Interviewer: The target is SUS1, a transcription and mRNA export factor from the Pichia/Candida clade of yeasts. The binder is a 94-residue minibinder. Here are the two starting sequences.

Target SUS1: MSEIYTRIENELVSSGKYKELYNMLETELRNSGWYDNFLQTVQNTMEMTPDSELQFTKLVDSLQDKGIQTVPEEVKIKVLQKISEFLKDVIE

Starting binder: MKEENKKKKGNNKYKFLRATTKGRLYEYLKRRILKKFIMSILNELFDELDLMDEAIYKKMKKSGGGDPAEVEAVIRRYIRIRARLREEFRERAQ

Predicted structure:
Amino acid sequence: MSEIYTRIENELVSSGKYKELYNMLETELRNSGWYDNFLQTVQNTMEMTPDSELQFTKLVDSLQDKGIQTVPEEVKIKVLQKISEFLKDVIE
Amino acid sequence: MKEENKKKKGNNKYKFLRATTKGRLYEYLKRRILKKFIMSILNELFDELDLMDEAIYKKMKKSGGGDPAEVEAVIRRYIRIRARLREEFRERAQ
Repeated sequence: MSEIYTRIENELVSSGKYKELYNMLETELRNSGWYDNFLQTVQNTMEMTPDSELQFTKLVDSLQDKGIQTVPEEVKIKVLQKISEFLKDVIE
Repeated sequence: MKEENKKKKGNNKYKFLRATTKGRLYEYLKRRILKKFIMSILNELFDELDLMDEAIYKKMKKSGGGDPAEVEAVIRRYIRIRARLREEFRERAQ
């Protein structure tokens, strides 16, 4: 599995699709307001977490989950469709 | 066109995979690639967090109630927590 992923990732980079899809995702996220909302979430979390409750692994797990979960569904669908098209060309 | 499609799609290294196994592989790869993009974006977003320091500094100054030692402690705490979060995000984006 990880060997296959590494080959796929290398093909993404060499084909120019990595940069194309990354920029598409970044643009869609900025236009949706996701960046501003996530930055506010990080700031609120730092301000509201008392020192006795600071567990950085759990904090980052929560922030990562929130970052992923708050990605607008229509943005995810667009990017996943492009990834699927690429995978069909590479694998079959 | 059928023969050309076979050549374009055919990497016979994967011919032993059944349709359900290919579906699982596609889902795994799609999820991992999307997650990699999101994690890379999160990592770069923390570089932008430094640009918000002036607003955060003013807010923390209010929280200190005018006592310079309390203001300094609040700012030092914020910078420390932010640095640890940035480090952790960067490790996971790789």

How does the starting design sit on the target?

Designer: Everything here, structures and binding outcomes alike, is computed; nothing has been measured. In the model, two binder helices do the work. Along helix 2, L29 and I33 meet target residues such as Y5, L12 and I83, F37 sits among Y18, L21 and Y22, and I41 and L45 reach W34 and Y35. Helix 3 covers another greasy patch: I81, L85 and F89 lie over M46, F56, L59 and V60. Charged pairs frame this, including binder E48 with target R30, R77 with D51, and R92 with D61.

Interviewer: The first mutant is Y14W + Y26Q + R92L. Y14 is in a loop, Y26 on helix 2 and R92 on helix 3. True or false: it no longer binds as well as the baseline?

Designer: True, it is predicted to bind less well, so the baseline stays. Residue 14 touches nothing lasting before or after. Y26 rests on I91, while Q26 only grazes L87 and I91. R92 pairs with D61 and hydrogen-bonds to Q64; L92 has no lasting contact. Losing that charge pairing probably hurts, but the whole pose shifts and the edits come together, so none can be singled out.

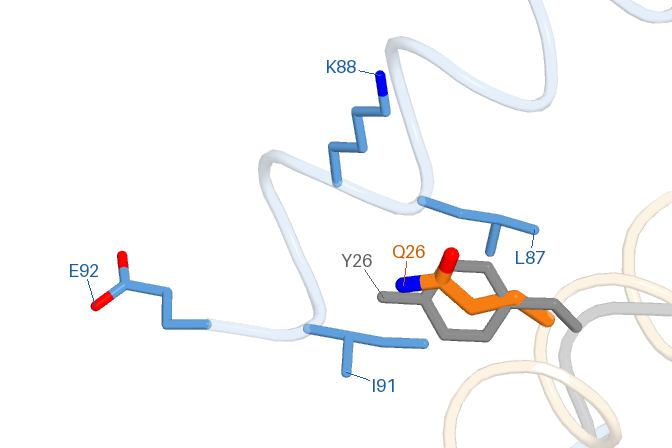
Y26Q near target residues L87, K88, I91 and E92, with the old side chain in gray, the new one in orange and the target in blue. Here and below, any dashes link polar atoms that lie close in one sampled model; some don't hold up in repeat predictions, and the text doesn't count them.

Interviewer: Next is L29V + I33L + E88I, two edits on helix 2 and one on helix 3. How should this mutant rank against the baseline?

Designer: About level, by prediction, and the baseline is kept. V29 still touches Y5, I8 and L87. L33 keeps I83 but exchanges L12 for Y5 and Y18. I88 holds V60 and adds F56. Swapping one greasy side chain for another probably preserves the character of the helix 2 contacts, though the trio is only tested together.

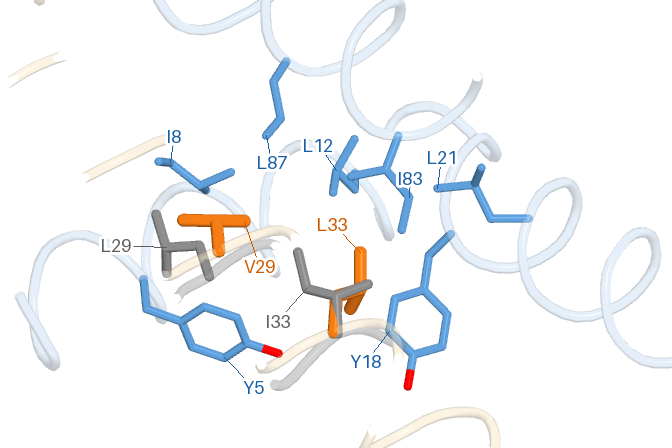
I33L and L29V beside target residues Y5, I8, L12, Y18, L21, I83 and L87.

Interviewer: Now Y26F alone. Does it reduce the binder's affinity for the target?

Designer: No, predicted affinity holds about steady, and the baseline is unchanged. Y26 leans on I91; F26 touches S84, L87 and K88 instead. The ring remains and only the hydroxyl goes, so that hydroxyl probably contributes little.

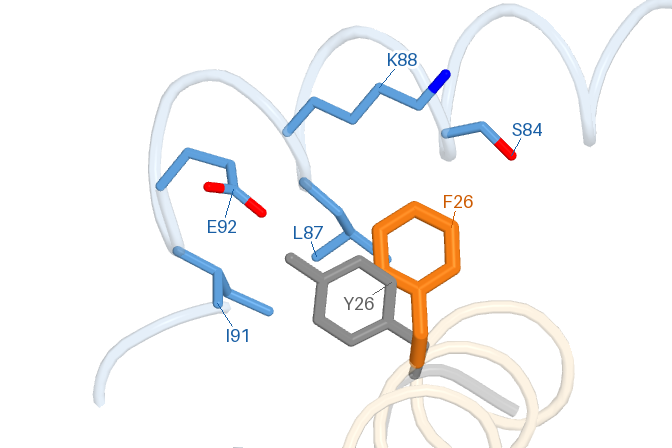
Y26F near target residues S84, L87, K88, I91 and E92.

Interviewer: The same position again, this time with a negative charge: Y26E. Does it favour or disfavour binding?

Designer: Neither, according to the prediction; it comes out about equal and is not carried forward. E26 makes only light contact with L87, K88 and I91. Elsewhere, K59 loses its salt bridge with E47, and R92 no longer rests on Q64. The nearby positive K88 may suit a glutamate, but the simpler reading is that this position matters little.

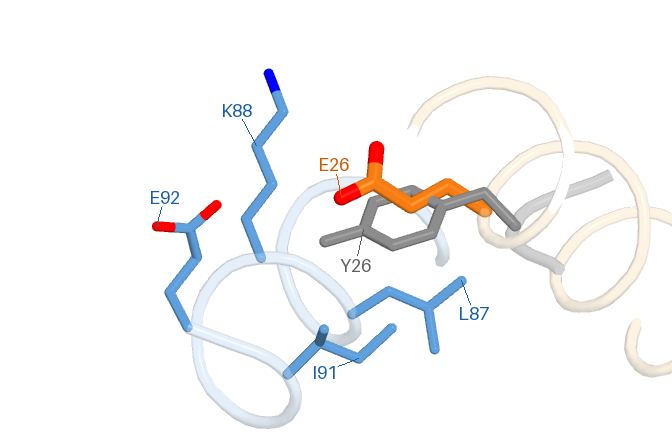
Y26E near target residues L87, K88, I91 and E92.

Interviewer: Then E48I + R84M + E88H, one edit on helix 2 and two on helix 3. True or false: this mutant binds less well than the baseline?

Designer: True, it is predicted to be worse, and the baseline stands. E48 gives up its salt bridge with R30, and I48 touches Y35 instead. M84 stays on F56, as R84 was, and H88 keeps V60 while adding F56. The lost charge pair is a plausible cause, but this mutant alone can't separate the three edits.

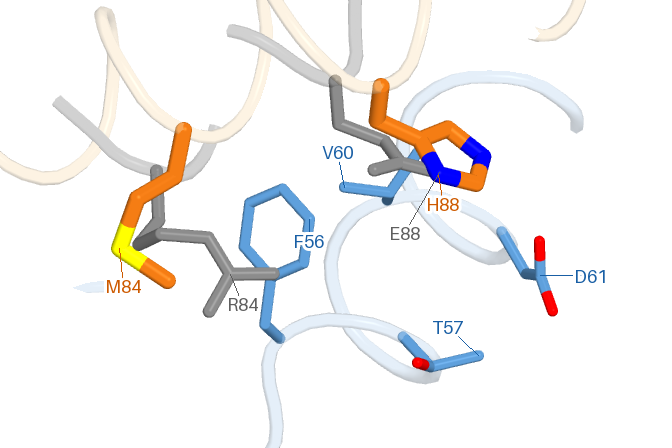
E88H and R84M near target residues F56, T57, V60 and D61.

Interviewer: L45V trims a helix 2 side chain that touches W34, Y35, F38 and L39. Where does it rank?

Designer: Above the baseline, by prediction, so V45 is carried forward. It gives up W34 but keeps Y35, F38 and L39. Around it, E48 now touches L39, L49 reaches Q43 and R82 reaches M46. Perhaps the smaller side chain lets its neighbours settle better, but that is a tentative reading.

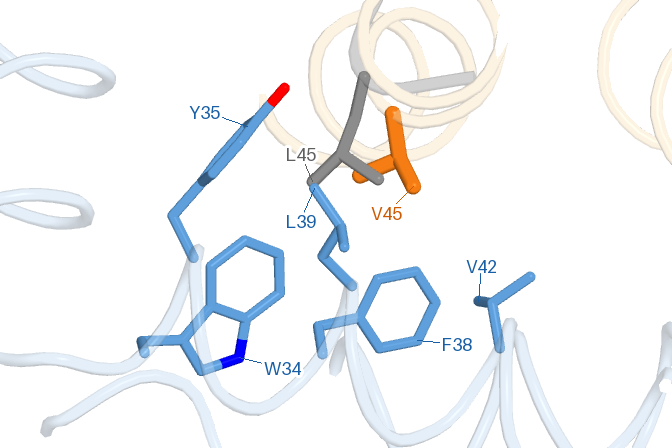
L45V among target residues W34, Y35, F38, L39 and V42.

Interviewer: On that new baseline comes L42I + R77E + F89Y. Does this mutant reduce affinity?

Designer: Yes, predicted affinity drops, and the baseline keeps its original residues at all three positions. I42 holds W34, F38 and Q64 and adds G67 and I68. On helix 3, R77 loses its salt bridge with D51 and its hydrogen bonds to the backbone of M46 and T49; E77 has no lasting contact. Y89 also loses the contacts F89 made with V60, L63 and Q64. Putting a negative charge near D51 is probably unfavourable, but the blame can't be divided.

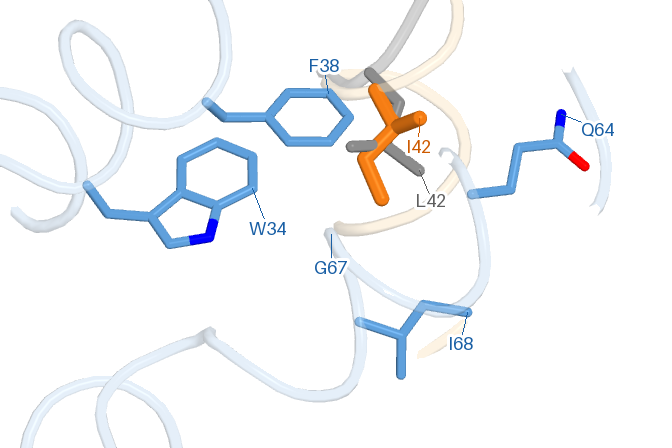
L42I near target residues W34, F38, Q64, G67 and I68.

Interviewer: I81N puts a polar side chain on helix 3, where I81 sits against M46, L54 and F56. Does it favour binding?

Designer: It disfavours binding, by prediction, and is dropped. N81 gains a hydrogen bond to D51 and keeps L54 and F56, but loses M46. R77 also loses its hydrogen bonds to the backbone of M46 and T49. A polar group is probably a poor match for such a greasy patch, and one new hydrogen bond doesn't make up for it.

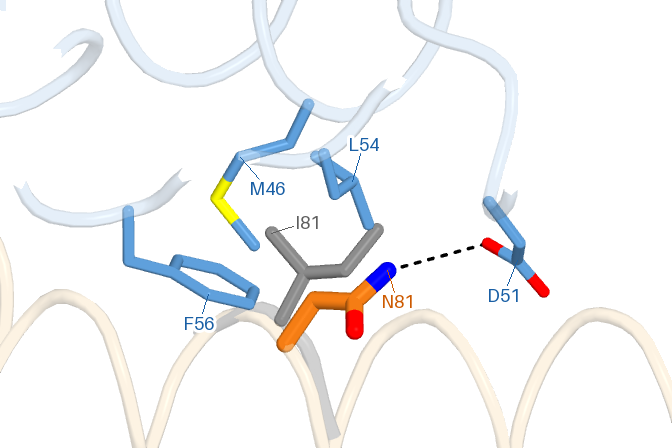
I81N near target residues M46, D51, L54 and F56.

Interviewer: E48I returns, now as a single edit. True or false: it binds less well than the baseline?

Designer: True again, it is predicted to be worse, and E48 stays. I48 still touches Y35 and L39, so the clear local loss is the salt bridge with R30. This time the edit stands alone, which supports the view that the negative charge is useful here.

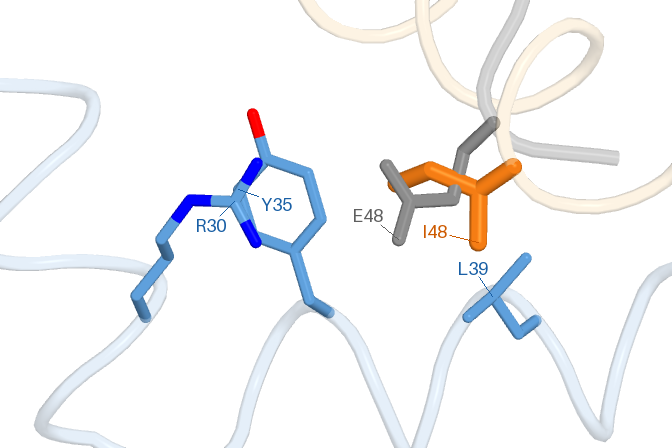
E48I near target residues R30, Y35 and L39.

Interviewer: What about L42K + E48V + L85W? How does this mutant rank?

Designer: Far below the baseline, by prediction; nothing is carried forward. K42 loses W34 and F38, keeping Q64 and adding I68. V48 gains F38 but gives up the salt bridge with R30. L85 sits on M46 and F56, whereas W85 only brushes Q64. The pose shifts too. A charged lysine probably suits the W34 and F38 surface badly, but the size of the drop belongs to the set.

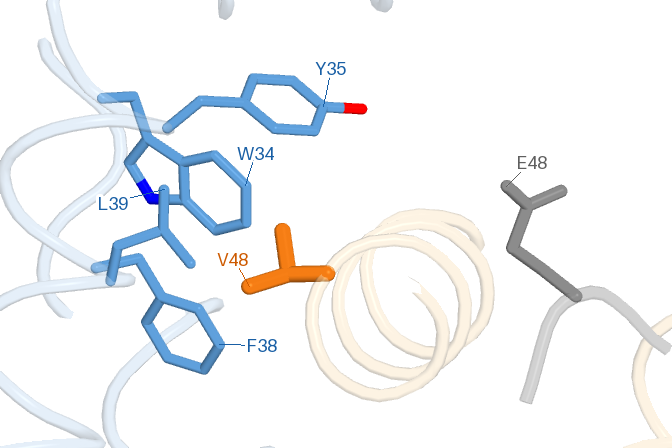
E48V near target residues W34, Y35, F38 and L39, with the old binder laid onto the new pose.

Interviewer: L85A tests the same helix 3 position with a much smaller side chain. Does it reduce affinity?

Designer: Yes, predicted affinity falls, so L85 remains. A85 only skims M46 and V60, and F56 is lost. E48 gains a hydrogen bond to Y35, which evidently isn't enough. Alanine is probably too short to fill the space leucine covers.

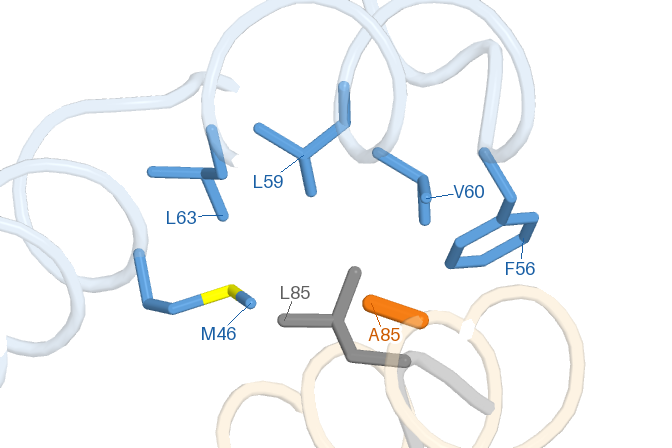
L85A near target residues M46, F56, L59, V60 and L63.

Interviewer: Now M1N + S40R + L42Q. N1 is in a loop, the other two are on helix 2. Does this mutant favour binding?

Designer: It favours binding, by prediction, and all three edits join the baseline. Residue 1 has no lasting contact either way. S40 only touches Y22; R40 keeps that contact and adds a salt bridge with E9, a hydrogen bond to Y18 and a backbone hydrogen bond to Y22. K36 gives up its own salt bridge with E9. Q42 still covers W34, F38 and Q64. Arginine's positive charge beside E9 is the likeliest help, though no test isolates it.

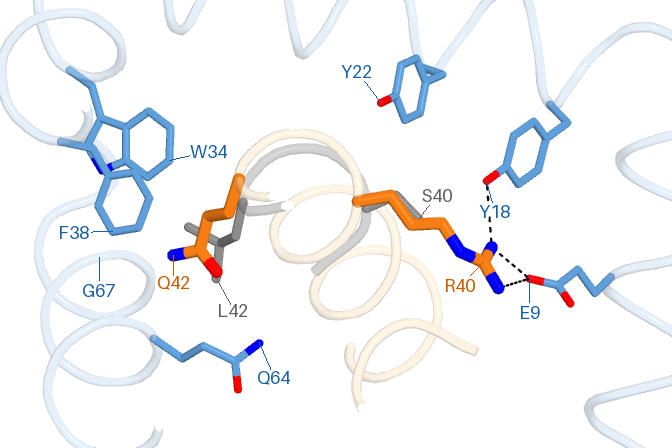
L42Q and S40R near target residues E9, Y18, Y22, W34, F38, Q64 and G67.

Interviewer: F89L replaces an aromatic ring on helix 3 with leucine. True or false: it binds less well?

Designer: True, it is predicted to be worse, and F89 stays. F89 touches F38, V60, L63 and Q64; L89 keeps only V60. The backbone hydrogen bond from V45 to Y35 also disappears. Leucine probably lacks the breadth of the ring.

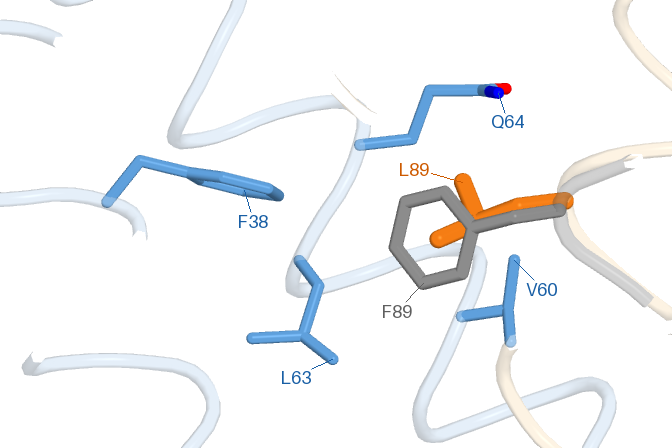
F89L near target residues F38, V60, L63 and Q64.

Interviewer: L85W comes back, alone. Where does it rank?

Designer: Below the baseline, by prediction, so leucine is kept. The contacts don't explain this: W85 keeps M46 and F56 and adds V42, T45, L59, V60 and L63. One loss is R92's hydrogen bond to the backbone of T57. The bulky ring may strain its surroundings, but that is a guess.

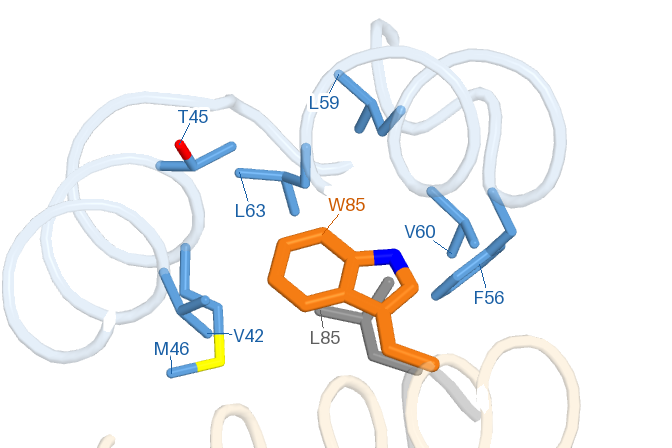
L85W near target residues V42, T45, M46, F56, L59, V60 and L63.

Interviewer: Then three helix 3 edits, Y78V + R82N + R84I. Does this mutant reduce affinity?

Designer: Yes, and by a large margin in the prediction; the baseline is unchanged. Y78 touches M46 and E47, while V78 has no lasting contact. N82 stays on M46 and I84 on F56. Valine is probably too small to replace tyrosine, but the contacts hardly account for so large a drop, and the edits aren't separated.

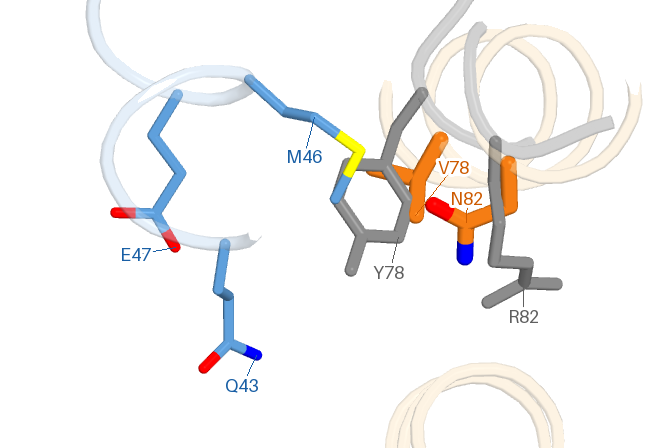
Y78V and R82N near target residues Q43, M46 and E47.

Interviewer: Y78R puts a positive charge at that same position. Does it favour or disfavour binding?

Designer: Neither; it is predicted to be about equal, and Y78 stays. R78 swaps the tyrosine's contacts with M46 and E47 for a salt bridge with E47. That opposite-charge pairing probably offsets what the ring provided.

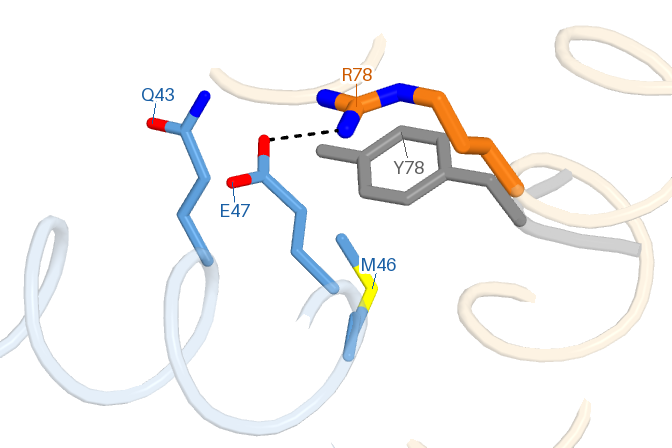
Y78R near target residues Q43, M46 and E47.

Interviewer: So which design ends up on top?

Designer: The baseline carrying M1N + S40R + L42Q + L45V, predicted to bind far better than the starting design.

Final binder: NKEENKKKKGNNKYKFLRATTKGRLYEYLKRRILKKFIMRIQNEVFDELDLMDEAIYKKMKKSGGGDPAEVEAVIRRYIRIRARLREEFRERAQ

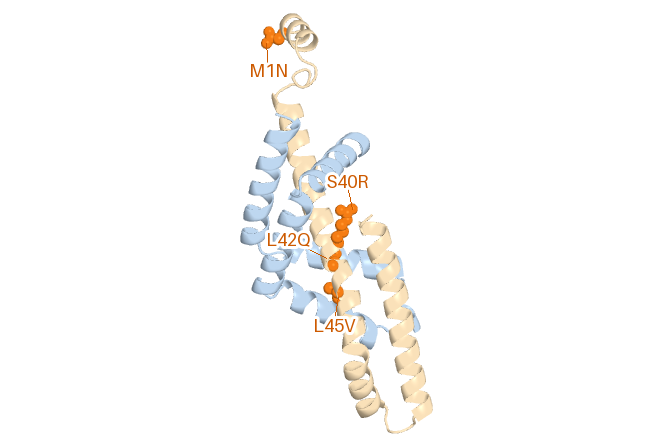
The whole final complex, with the target in pale blue, the binder in pale orange and the side chains that differ from the start as orange spheres.

Interviewer: What does this target want from a binder?

Designer: The predictions favor a greasy helix 2 against Y5, Y18, Y22, W34 and F38, with room for valine at 45. Position 48 wants a negative charge facing R30: isoleucine loses out even alone. Arginine at 40, near E9, looks promising, but it arrives with two other edits. So does glutamine at 42, where lysine appears only in a much weaker combination.

On helix 3, position 85 wants leucine, since both alanine and tryptophan do worse alone. Position 81 wants a greasy side chain, and 89 wants phenylalanine: leucine fails alone, and tyrosine fails in company. Keeping R77 near D51 and R92 near D61 seems prudent, though their replacements are never tested singly. Position 78 accepts tyrosine or arginine, with valine doubtful. Position 26 is forgiving of phenylalanine and glutamate.

What to avoid, then, is a polar side chain in the patch around M46 and F56, the loss of the charge facing R30, and the assumption that more contacts always mean a better predicted binder.